# Nanobody candidates against bacterial ribosomal protein uS5

The target is the small ribosomal subunit protein uS5 from Bacteria.

Target sequence: MSAINPSELDLQEETVIKINRTAKVTSRGKRFRFSALVAIGDAKGHIGIGLGKSNEVISAIQKGKDIARRNIVKIPVINGTVPHKIIGKHGASRVIIKPASPGTGIIAGGGVRAVMEQVGIHNVLTKRYGSKNSSNMVFATLNGLLNLKDAVAIANKRGIRIGEVFS

Starting nanobody, numbered sequentially from 1: QVQLQESGGGLVQAGGSLRLSCAASGTDIRILQMGWYRQAPGKEREFVAAINSGGGANYADSVKGRFTISRDNAKNTVYLQMNSLKPEDTAVYYCAVLVRNLKRNYMPVYWGQGTQVTVSS

Computed backbone of the complex, before any changes:
Amino acid sequence: MSAINPSELDLQEETVIKINRTAKVTSRGKRFRFSALVAIGDAKGHIGIGLGKSNEVISAIQKGKDIARRNIVKIPVINGTVPHKIIGKHGASRVIIKPASPGTGIIAGGGVRAVMEQVGIHNVLTKRYGSKNSSNMVFATLNGLLNLKDAVAIANKRGIRIGEVFS
Amino acid sequence: QVQLQESGGGLVQAGGSLRLSCAASGTDIRILQMGWYRQAPGKEREFVAAINSGGGANYADSVKGRFTISRDNAKNTVYLQMNSLKPEDTAVYYCAVLVRNLKRNYMPVYWGQGTQVTVSS
């Protein structure tokens, strides 16, 4: 259940990160199954990820889009970057996510880049470890982003002013 | 369940015009990106034109200014208006459903049957 209404957001065109097709042999002949991993966001701190499955590729994509829209979360993006270093994990995959100064760009490959672009992170350093499967990397990235603390929370924890969090 | 049915192909003299149609069923093109590709005998299928859900269009350099892609969401149909046709435009034309991949390039994910366009000199 999502607390965020996607209709109130100016969502970008989605990115289809990966489509998988598998053949399933049944008593009635060969059948295909499709999955589509979809990322959607507003480039203003909102991101949703969906993995849609169907017997038809277009339907798998549509289900992925619907799942992503229903599961949109807000990420504390600060000045086009993340407020602090975090490690996201999913399965055997880890993604290290570090803040970066303006002009650095997105130092990320594959699905990690797609997530950053959709959420509106323009400057970030990342490193992938473990299984580099696209789905695991995307969910590891999302899990990392979900654990980010905003600048107010970090300043309170450290007993410092908000401006000092980034210096 | 999803079907893309192209029509409007045929034989035309150089300098002539054709309008291709791609009628979709089993899906709603209103929220889809759609495109046209073509394949001449012995050649790879090549991009011709694409139209996004908001109506924005992109064209291959070889057809810019001559071809126009459009959509009629009420009829669930995509069109390709082809003007000033040249013998080099001779090909089977395919309608496709497109998505954006990781590099933000178009990726065809579903194809129609194709319709033959033959341009004679």
């Amino acid at each position: 259940m999502s607390a965020i209404n996607p209709s109130e957001l100016d969502l970008q065109e989605e990115t289809v990160i990966k489509i998988n097709r598998t053949a399933k042999v049944t008593s009635r002949g060969k059948r295909f199954r499709f999955s589509a991993l979809v990322a959607i966001g507003d480039a203003k701190g909102h991101i949703g990820i969906g993995l849609g499955k169907s017997n038809e590729v277009i339907s798998a994509i549509q289900k992925g889009k619907d799942i992503a829209r229903r599961n949109i979360v807000k990420i504390p993006v600060i000045n086009g970057t993340v407020p602090h270093k975090i490690i996201g994990k999913h399965g055997a995959s880890r993604v290290i996510i570090k803040p970066a100064s303006p002009g650095t760009g997105i130092i990320a490959g594959g699905g990690v880049r797609a997530v950053m672009e959709q959420v509106g992170i323009h400057n970030v350093l990342t490193k992938r470890y473990g299984s580099k499967n696209s789905s695991n990397m995307v969910f590891a990235t999302l899990n990392g982003l979900l654990n980010l603390k905003d600048a107010v929370a970090i300043a309170n924890k450290r007993g410092i002013r908000i401006g000092e969090v980034f210096s | 369940q999803v079907q893309l049915q192209e029509s409007g192909g045929g034989l035309v003299q150089a300098g002539g015009s054709l309008r291709l149609s791609c009628a979709a069923s089993g899906t709603d093109i209103r929220i889809l990106q759609m495109g046209w590709y073509r394949q001449a005998p012995g050649k790879e299928r090549e991009f011709v034109a694409a139209i996004n859900s908001g109506g924005g269009a992109n064209y291959a350099d070889s057809v810019k200014g001559r071809f126009t892609i459009s959509r009629d969401n009420a009829k669930n149909t995509v069109y390709l208006q082809m003007n000033s046709l040249k013998p080099e435009d001779t090909a089977v034309y395919y309608c496709a459903v497109l998505v954006r991949n990781l590099k933000r390039n178009y990726m065809p994910v579903y194809w129609g049957q194709g319709t033959q366009v033959t341009v004679s000199s």

The structures and binding outcomes on this page were all computed from predicted interfaces; none has been measured.

Candidate 1 carried L102→P in CDR3, made on the starting nanobody, the first parent sequence. It ranked far higher and became the new parent sequence. L102 had packed against I17 and G110 of the target; P102 kept both contacts and added T15. Proline's ring restricts the backbone, so a stiffer loop that holds this contact in place may be part of the gain.

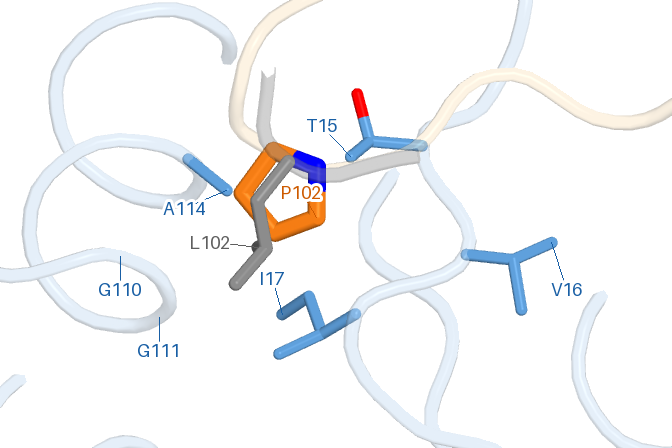
Close-up of L102→P, with the old side chain in gray, the new one in orange and target residues T15, V16, I17, G110, G111 and A114 in blue. In every panel, a dashed line is a polar contact in that particular model; the text follows the consensus of the predictions, so the two can differ.

Candidate 2 combined Q33→N in CDR1 + N52→R in CDR2. Predicted binding was stronger, and both edits were carried forward. N33 kept the hydrogen bond that Q33 had made to the target's E13, while position 52 only grazed E13 before and after. Elsewhere, the binder's Y106 gained a hydrogen bond to E13, R100 packed against E13, and the backbone of V2 bonded to E56; V109 lost I61. Extra positive charge near acidic E13 may have helped, but the two edits were never separated.

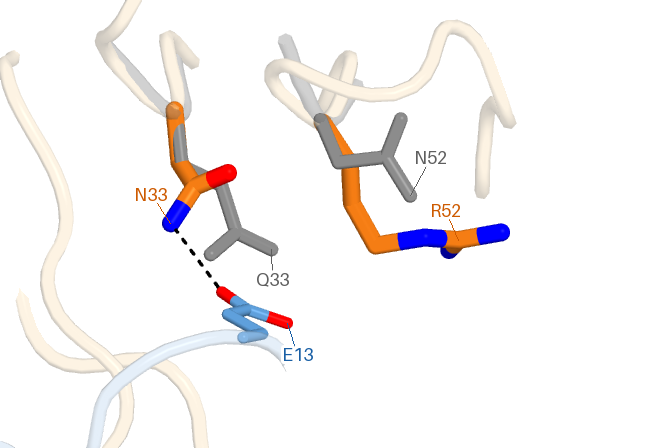
Close-up of Q33→N + N52→R beside target residue E13.

Candidate 3 changed two CDR3 valines, V97→I + V109→I. The pair was predicted to be very harmful, so the parent sequence stayed as it was. I97 still packed against the target's I58, as V97 had, but position 109 moved from I19 to I58. Isoleucine is slightly larger than valine, and crowding is a plausible cause, though the pair does not show which edit did the damage.

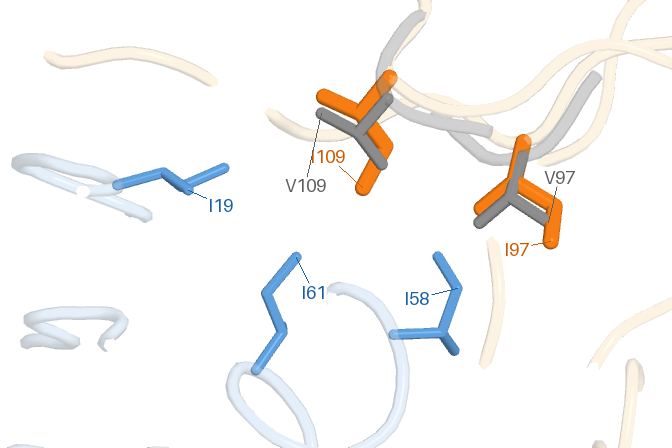
Close-up of V97→I + V109→I, with target residues I19, I58 and I61.

Candidate 4 joined L32→F in CDR1 + R100→T in CDR3. It ranked lower and was not kept. F32 packed against I58 and I61 of the target, where L32 had only brushed I58 and Q62. T100 made a hydrogen bond to E13 in place of R100's packing and kept the backbone bond to V16, but Y106 lost its contacts with E13. The added ring contacts evidently did not make up for the rest, and the pair alone cannot say which edit cost more.

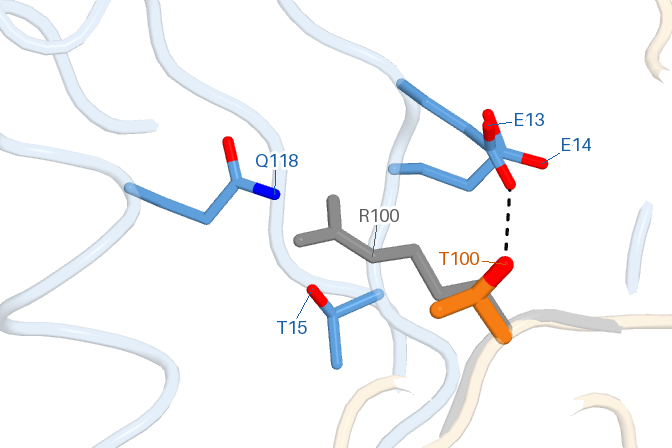
Close-up of R100→T from this pair, with target residues E13, E14, T15 and Q118.

Candidate 5 tested R100→T alone on the same parent sequence. Predicted binding was again weaker, and the edit was dropped. T100 bonded to E13 and held the backbone bond to V16, and the binder's R52 even formed a salt bridge with E13. Against that, Y106 let go of E13 and V2 lost its backbone bond to E56. Threonine is shorter than arginine and uncharged, so it may be a poorer partner for an acidic residue.

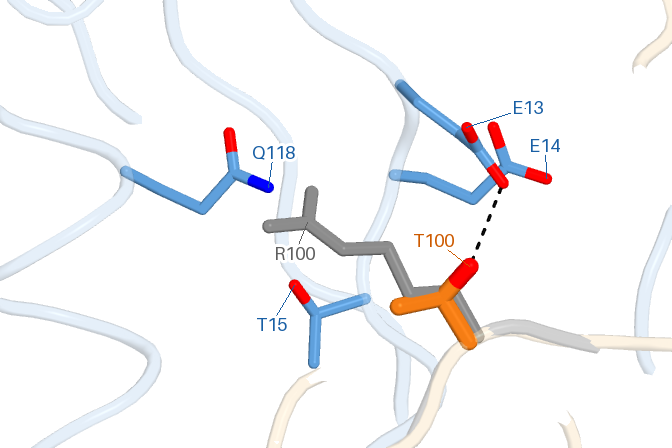
Close-up of R100→T as a single edit, with target residues E13, E14, T15 and Q118.

Candidate 6 replaced the polar residue at position 33 of CDR1 with a greasy one, N33→L. The edit was predicted to be very harmful and went no further. N33's hydrogen bond to the target's E13 disappeared, leaving L33 just grazing it, and Y106 also lost E13. A leucine side chain cannot form hydrogen bonds, which probably explains much of the drop.

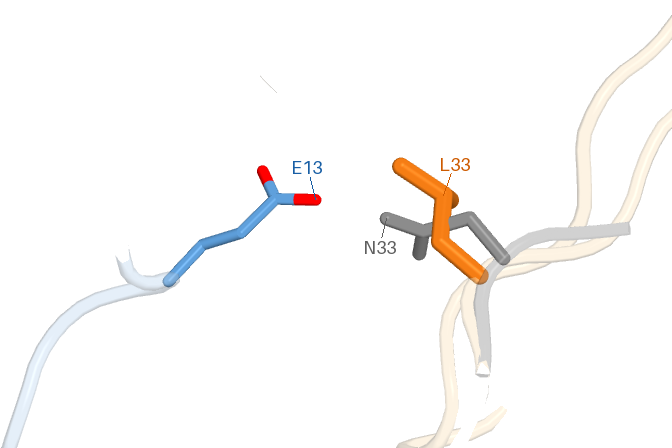
Close-up of N33→L beside target residue E13.

Candidate 7 stripped the side chain from position 32 in CDR1 with L32→G. It ranked far lower, and the parent sequence was unchanged. L32 had only light contact with I58 and Q62 of the target, whereas G32 could not be placed with confidence. Losing a nonpolar side chain beside I58 is a likely factor, although such light contact hardly accounts for so large a fall.

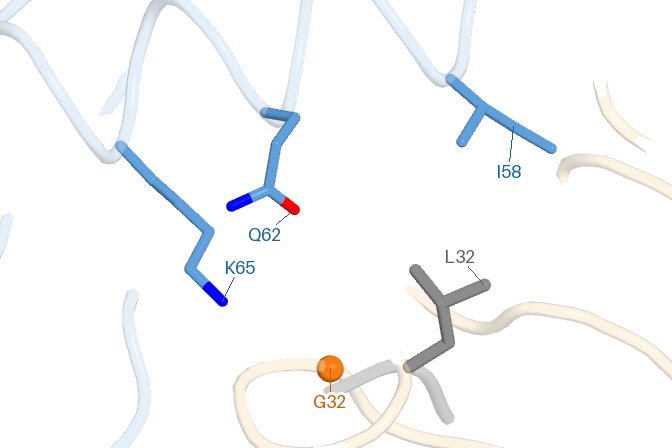
Close-up of L32→G, with target residues I58, Q62 and K65.

Candidate 8 exchanged a CDR3 aromatic for a basic residue, Y106→K. Predicted binding was weaker, so Y106 remained. The tyrosine had both packed against E13 of the target and hydrogen-bonded to it; K106 held no lasting contact. Lysine's positive charge might seem suited to an acidic partner, but the model did not show the two meeting.

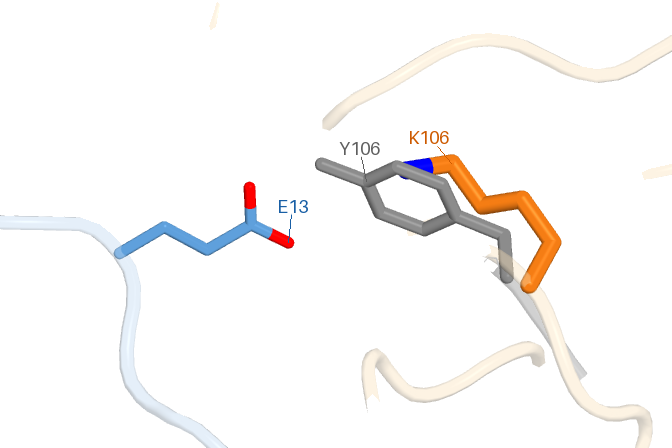
Close-up of Y106→K beside target residue E13.

Candidate 9 restored the original residue at position 102 in CDR3, P102→L. It ranked lower, and proline stayed. L102 packed against I17 and G110 of the target, while P102 had been touching T15 and I17. The backbone of Q1 gained a bond to E56, without rescuing the result. Leucine is as nonpolar as proline but more flexible, which again points to the stiffness of the loop as a possible reason.

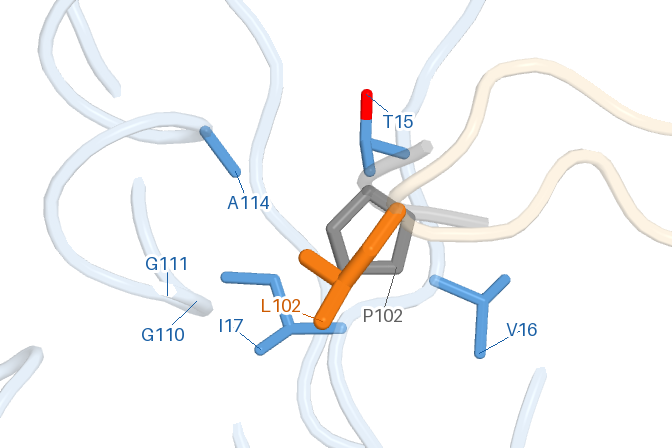
Close-up of P102→L, with target residues T15, V16, I17, G110, G111 and A114.

Candidate 10 made a conservative swap in CDR1, L32→I. Even so, it was predicted to be very harmful and was set aside. The light touch of L32 on the target's I58 and Q62 vanished, and I32 made no stable contact. Both side chains are nonpolar and of similar size, so the contacts explain little of the scale of this drop.

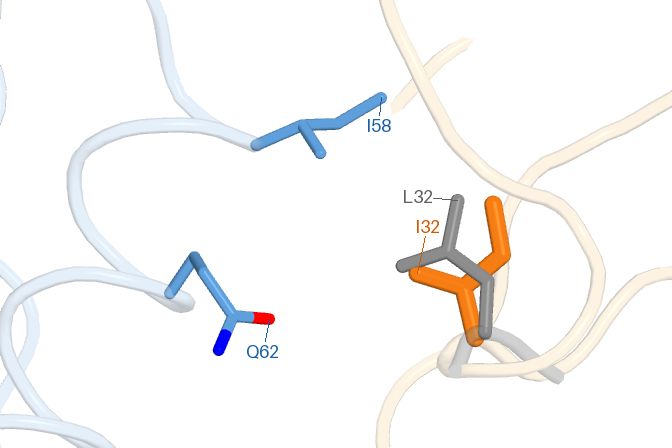
Close-up of L32→I, with target residues I58 and Q62.

Candidate 11 removed a neighboring CDR1 side chain, I31→G. Predicted binding was stronger, and the edit joined the parent sequence. I31 had packed against the target's Q62; G31 instead made a backbone hydrogen bond to K65, and L32 now packed against I58. A greasy side chain gains little from polar Q62, so giving it up may have cost little while the neighboring contacts improved.

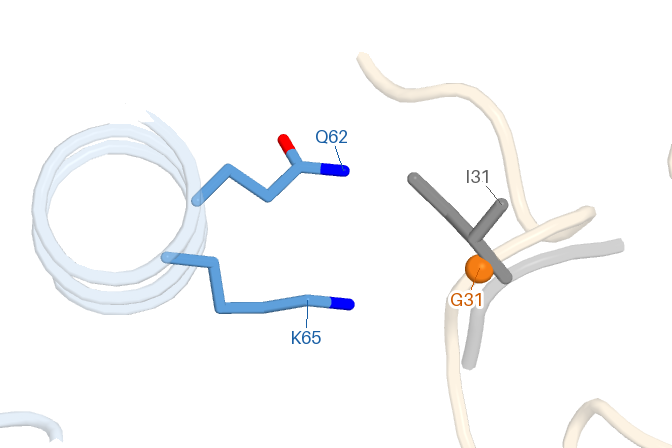
Close-up of I31→G, with target residues Q62 and K65.

Candidate 12 repeated R100→T on this new parent sequence. It ranked lower once more and was rejected. T100 again bonded to E13 of the target and kept the backbone bond to V16, while Y106 lost E13 and Y110 lost V57. The edit's cost therefore did not depend on having isoleucine at position 31.

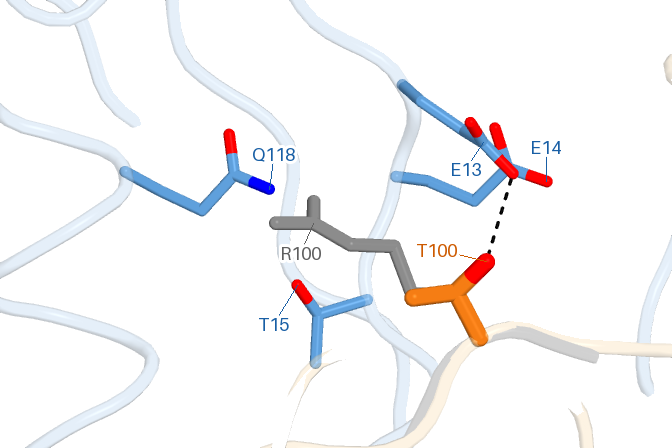
Close-up of R100→T on the G31 background, with target residues E13, E14, T15 and Q118.

Candidate 13 paired G56→I in CDR2 + R100→T in CDR3. Predicted binding was weaker, and neither edit was kept. Position 56 had no stable target contact with either residue. T100 behaved as before, with Y106 losing E13 and Y110 losing V57, though V109 gained I61. Since R100→T alone had also ranked lower, there is no clear sign that I56 helped or hurt.

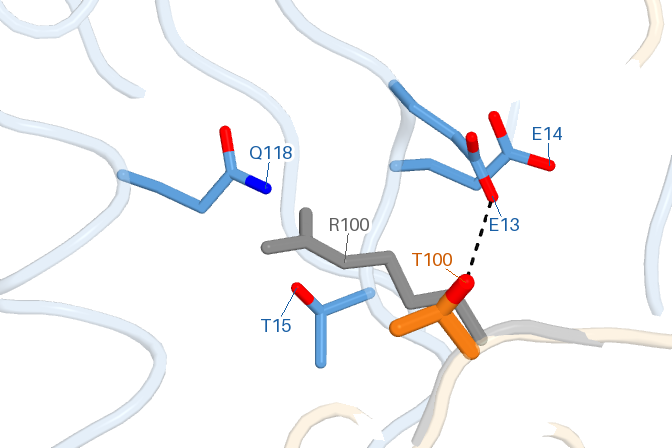
Close-up of R100→T from this pair, with target residues E13, E14, T15 and Q118.

Candidate 14 neutralized a charge in CDR1 with D28→N. The edit was predicted to be harmless, ranking about level with the parent sequence, which was retained. Both D28 and N28 barely reached the target's Q62, so there was little contact for the change of charge to disturb.

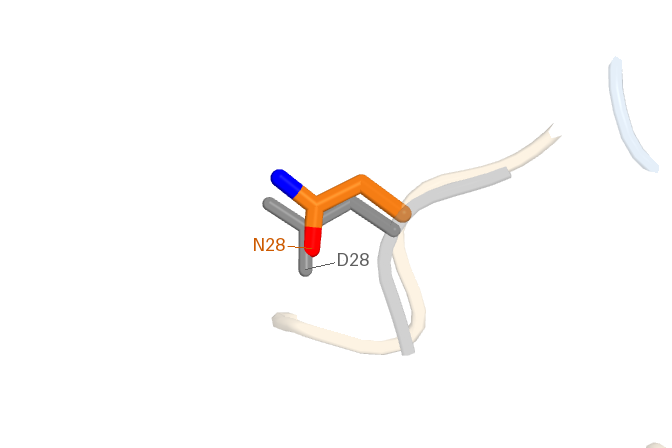
Close-up of D28→N, where no target residue is close enough to be drawn.

Candidate 15 emptied position 106 in CDR3 with Y106→G. It ranked lower and was discarded. The hydrogen bond and packing of Y106 on E13 of the target were lost, as were G31's backbone bond to K65, L32's packing on I58 and R104's salt bridge with E117. N101 gained a bond to the backbone of V16. Glycine has no side chain with which to replace tyrosine's contacts.

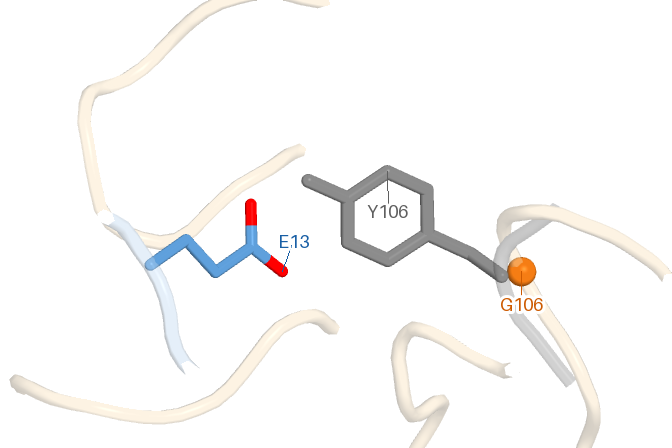
Close-up of Y106→G beside target residue E13.

Candidate 16 put an acid near the end of CDR3, Y110→E. Predicted binding was far weaker, and Y110 was kept. Y110 had packed against V57 and I58 of the target; E110 reached only I58, and V109 lost I19. A negative charge is poorly suited to a nonpolar patch, the likeliest reason for the fall.

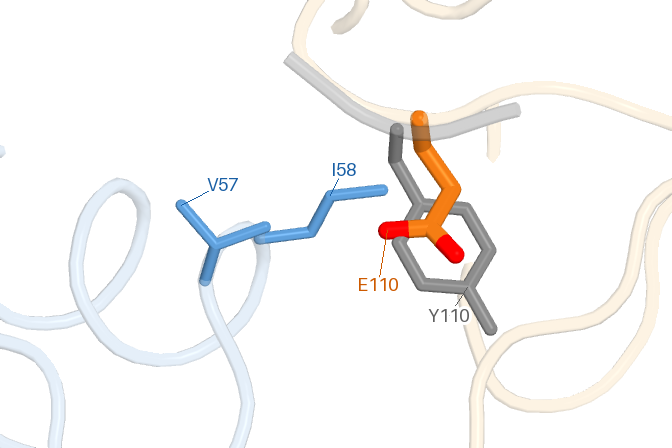
Close-up of Y110→E, with target residues V57 and I58.

Candidate 17 combined two CDR3 edits, R100→T + Y106→L. It ranked about the same as the parent sequence, which therefore stayed in place. T100 hydrogen-bonded to the target's E13 and kept the backbone bond to V16, while L106 had no stable contact. R100→T alone had ranked lower, so L106 seems to offset that cost, but the contacts do not show how.

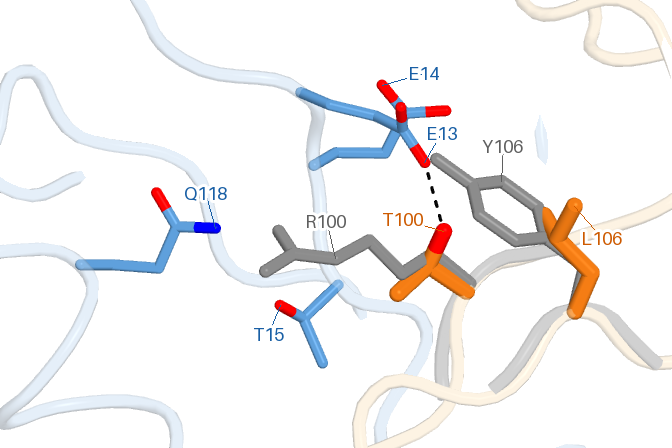
Close-up of R100→T + Y106→L, with target residues E13, E14, T15 and Q118.

The best design overall is the parent sequence set by candidate 11, carrying L102→P, Q33→N, N52→R and I31→G. It ranks far higher than the starting nanobody.

Final sequence: QVQLQESGGGLVQAGGSLRLSCAASGTDIRGLNMGWYRQAPGKEREFVAAIRSGGGANYADSVKGRFTISRDNAKNTVYLQMNSLKPEDTAVYYCAVLVRNPKRNYMPVYWGQGTQVTVSS

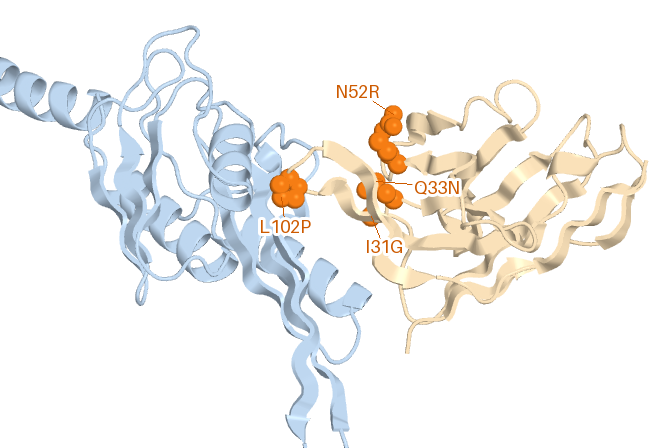
The whole final complex, with the target in pale blue, the binder in pale orange and the side chains that differ from the start as orange spheres.

**What this target wants from a binder**

The predictions favor a binder that serves two kinds of surface. Around I58, with V57, I61 and I19 nearby, they favor nonpolar and aromatic side chains: leucine at 32, valines at 97 and 109, and tyrosine at 110. This patch appears sensitive to shape. Glycine or isoleucine at 32 ranked far lower, as did the paired isoleucines at 97 and 109, and so did a charge at 110. Phenylalanine at 32 was tried only alongside R100→T, so it remains unresolved.

Around acidic E13, they favor side chains that can hydrogen-bond or carry positive charge. Asparagine at 33 looks valuable and leucine there harmful. Arginine at 100 is preferred over threonine when Y106 is present, and tyrosine at 106 over lysine or glycine when R100 is present; yet changing both, to threonine and leucine, was predicted to be harmless. Arginine at 52 arrived together with N33, so its own share is unknown.

Proline at 102, against T15, I17 and G110, is favored over leucine in both directions tested. Glycine at 31 suits the spot beside Q62 and K65 better than isoleucine. Position 28 tolerates the loss of its charge, and position 56 offers no clear lever. What to avoid, on these predictions, is charge in the I58 patch, greasy side chains at 33, and swaps at 32 that seem conservative.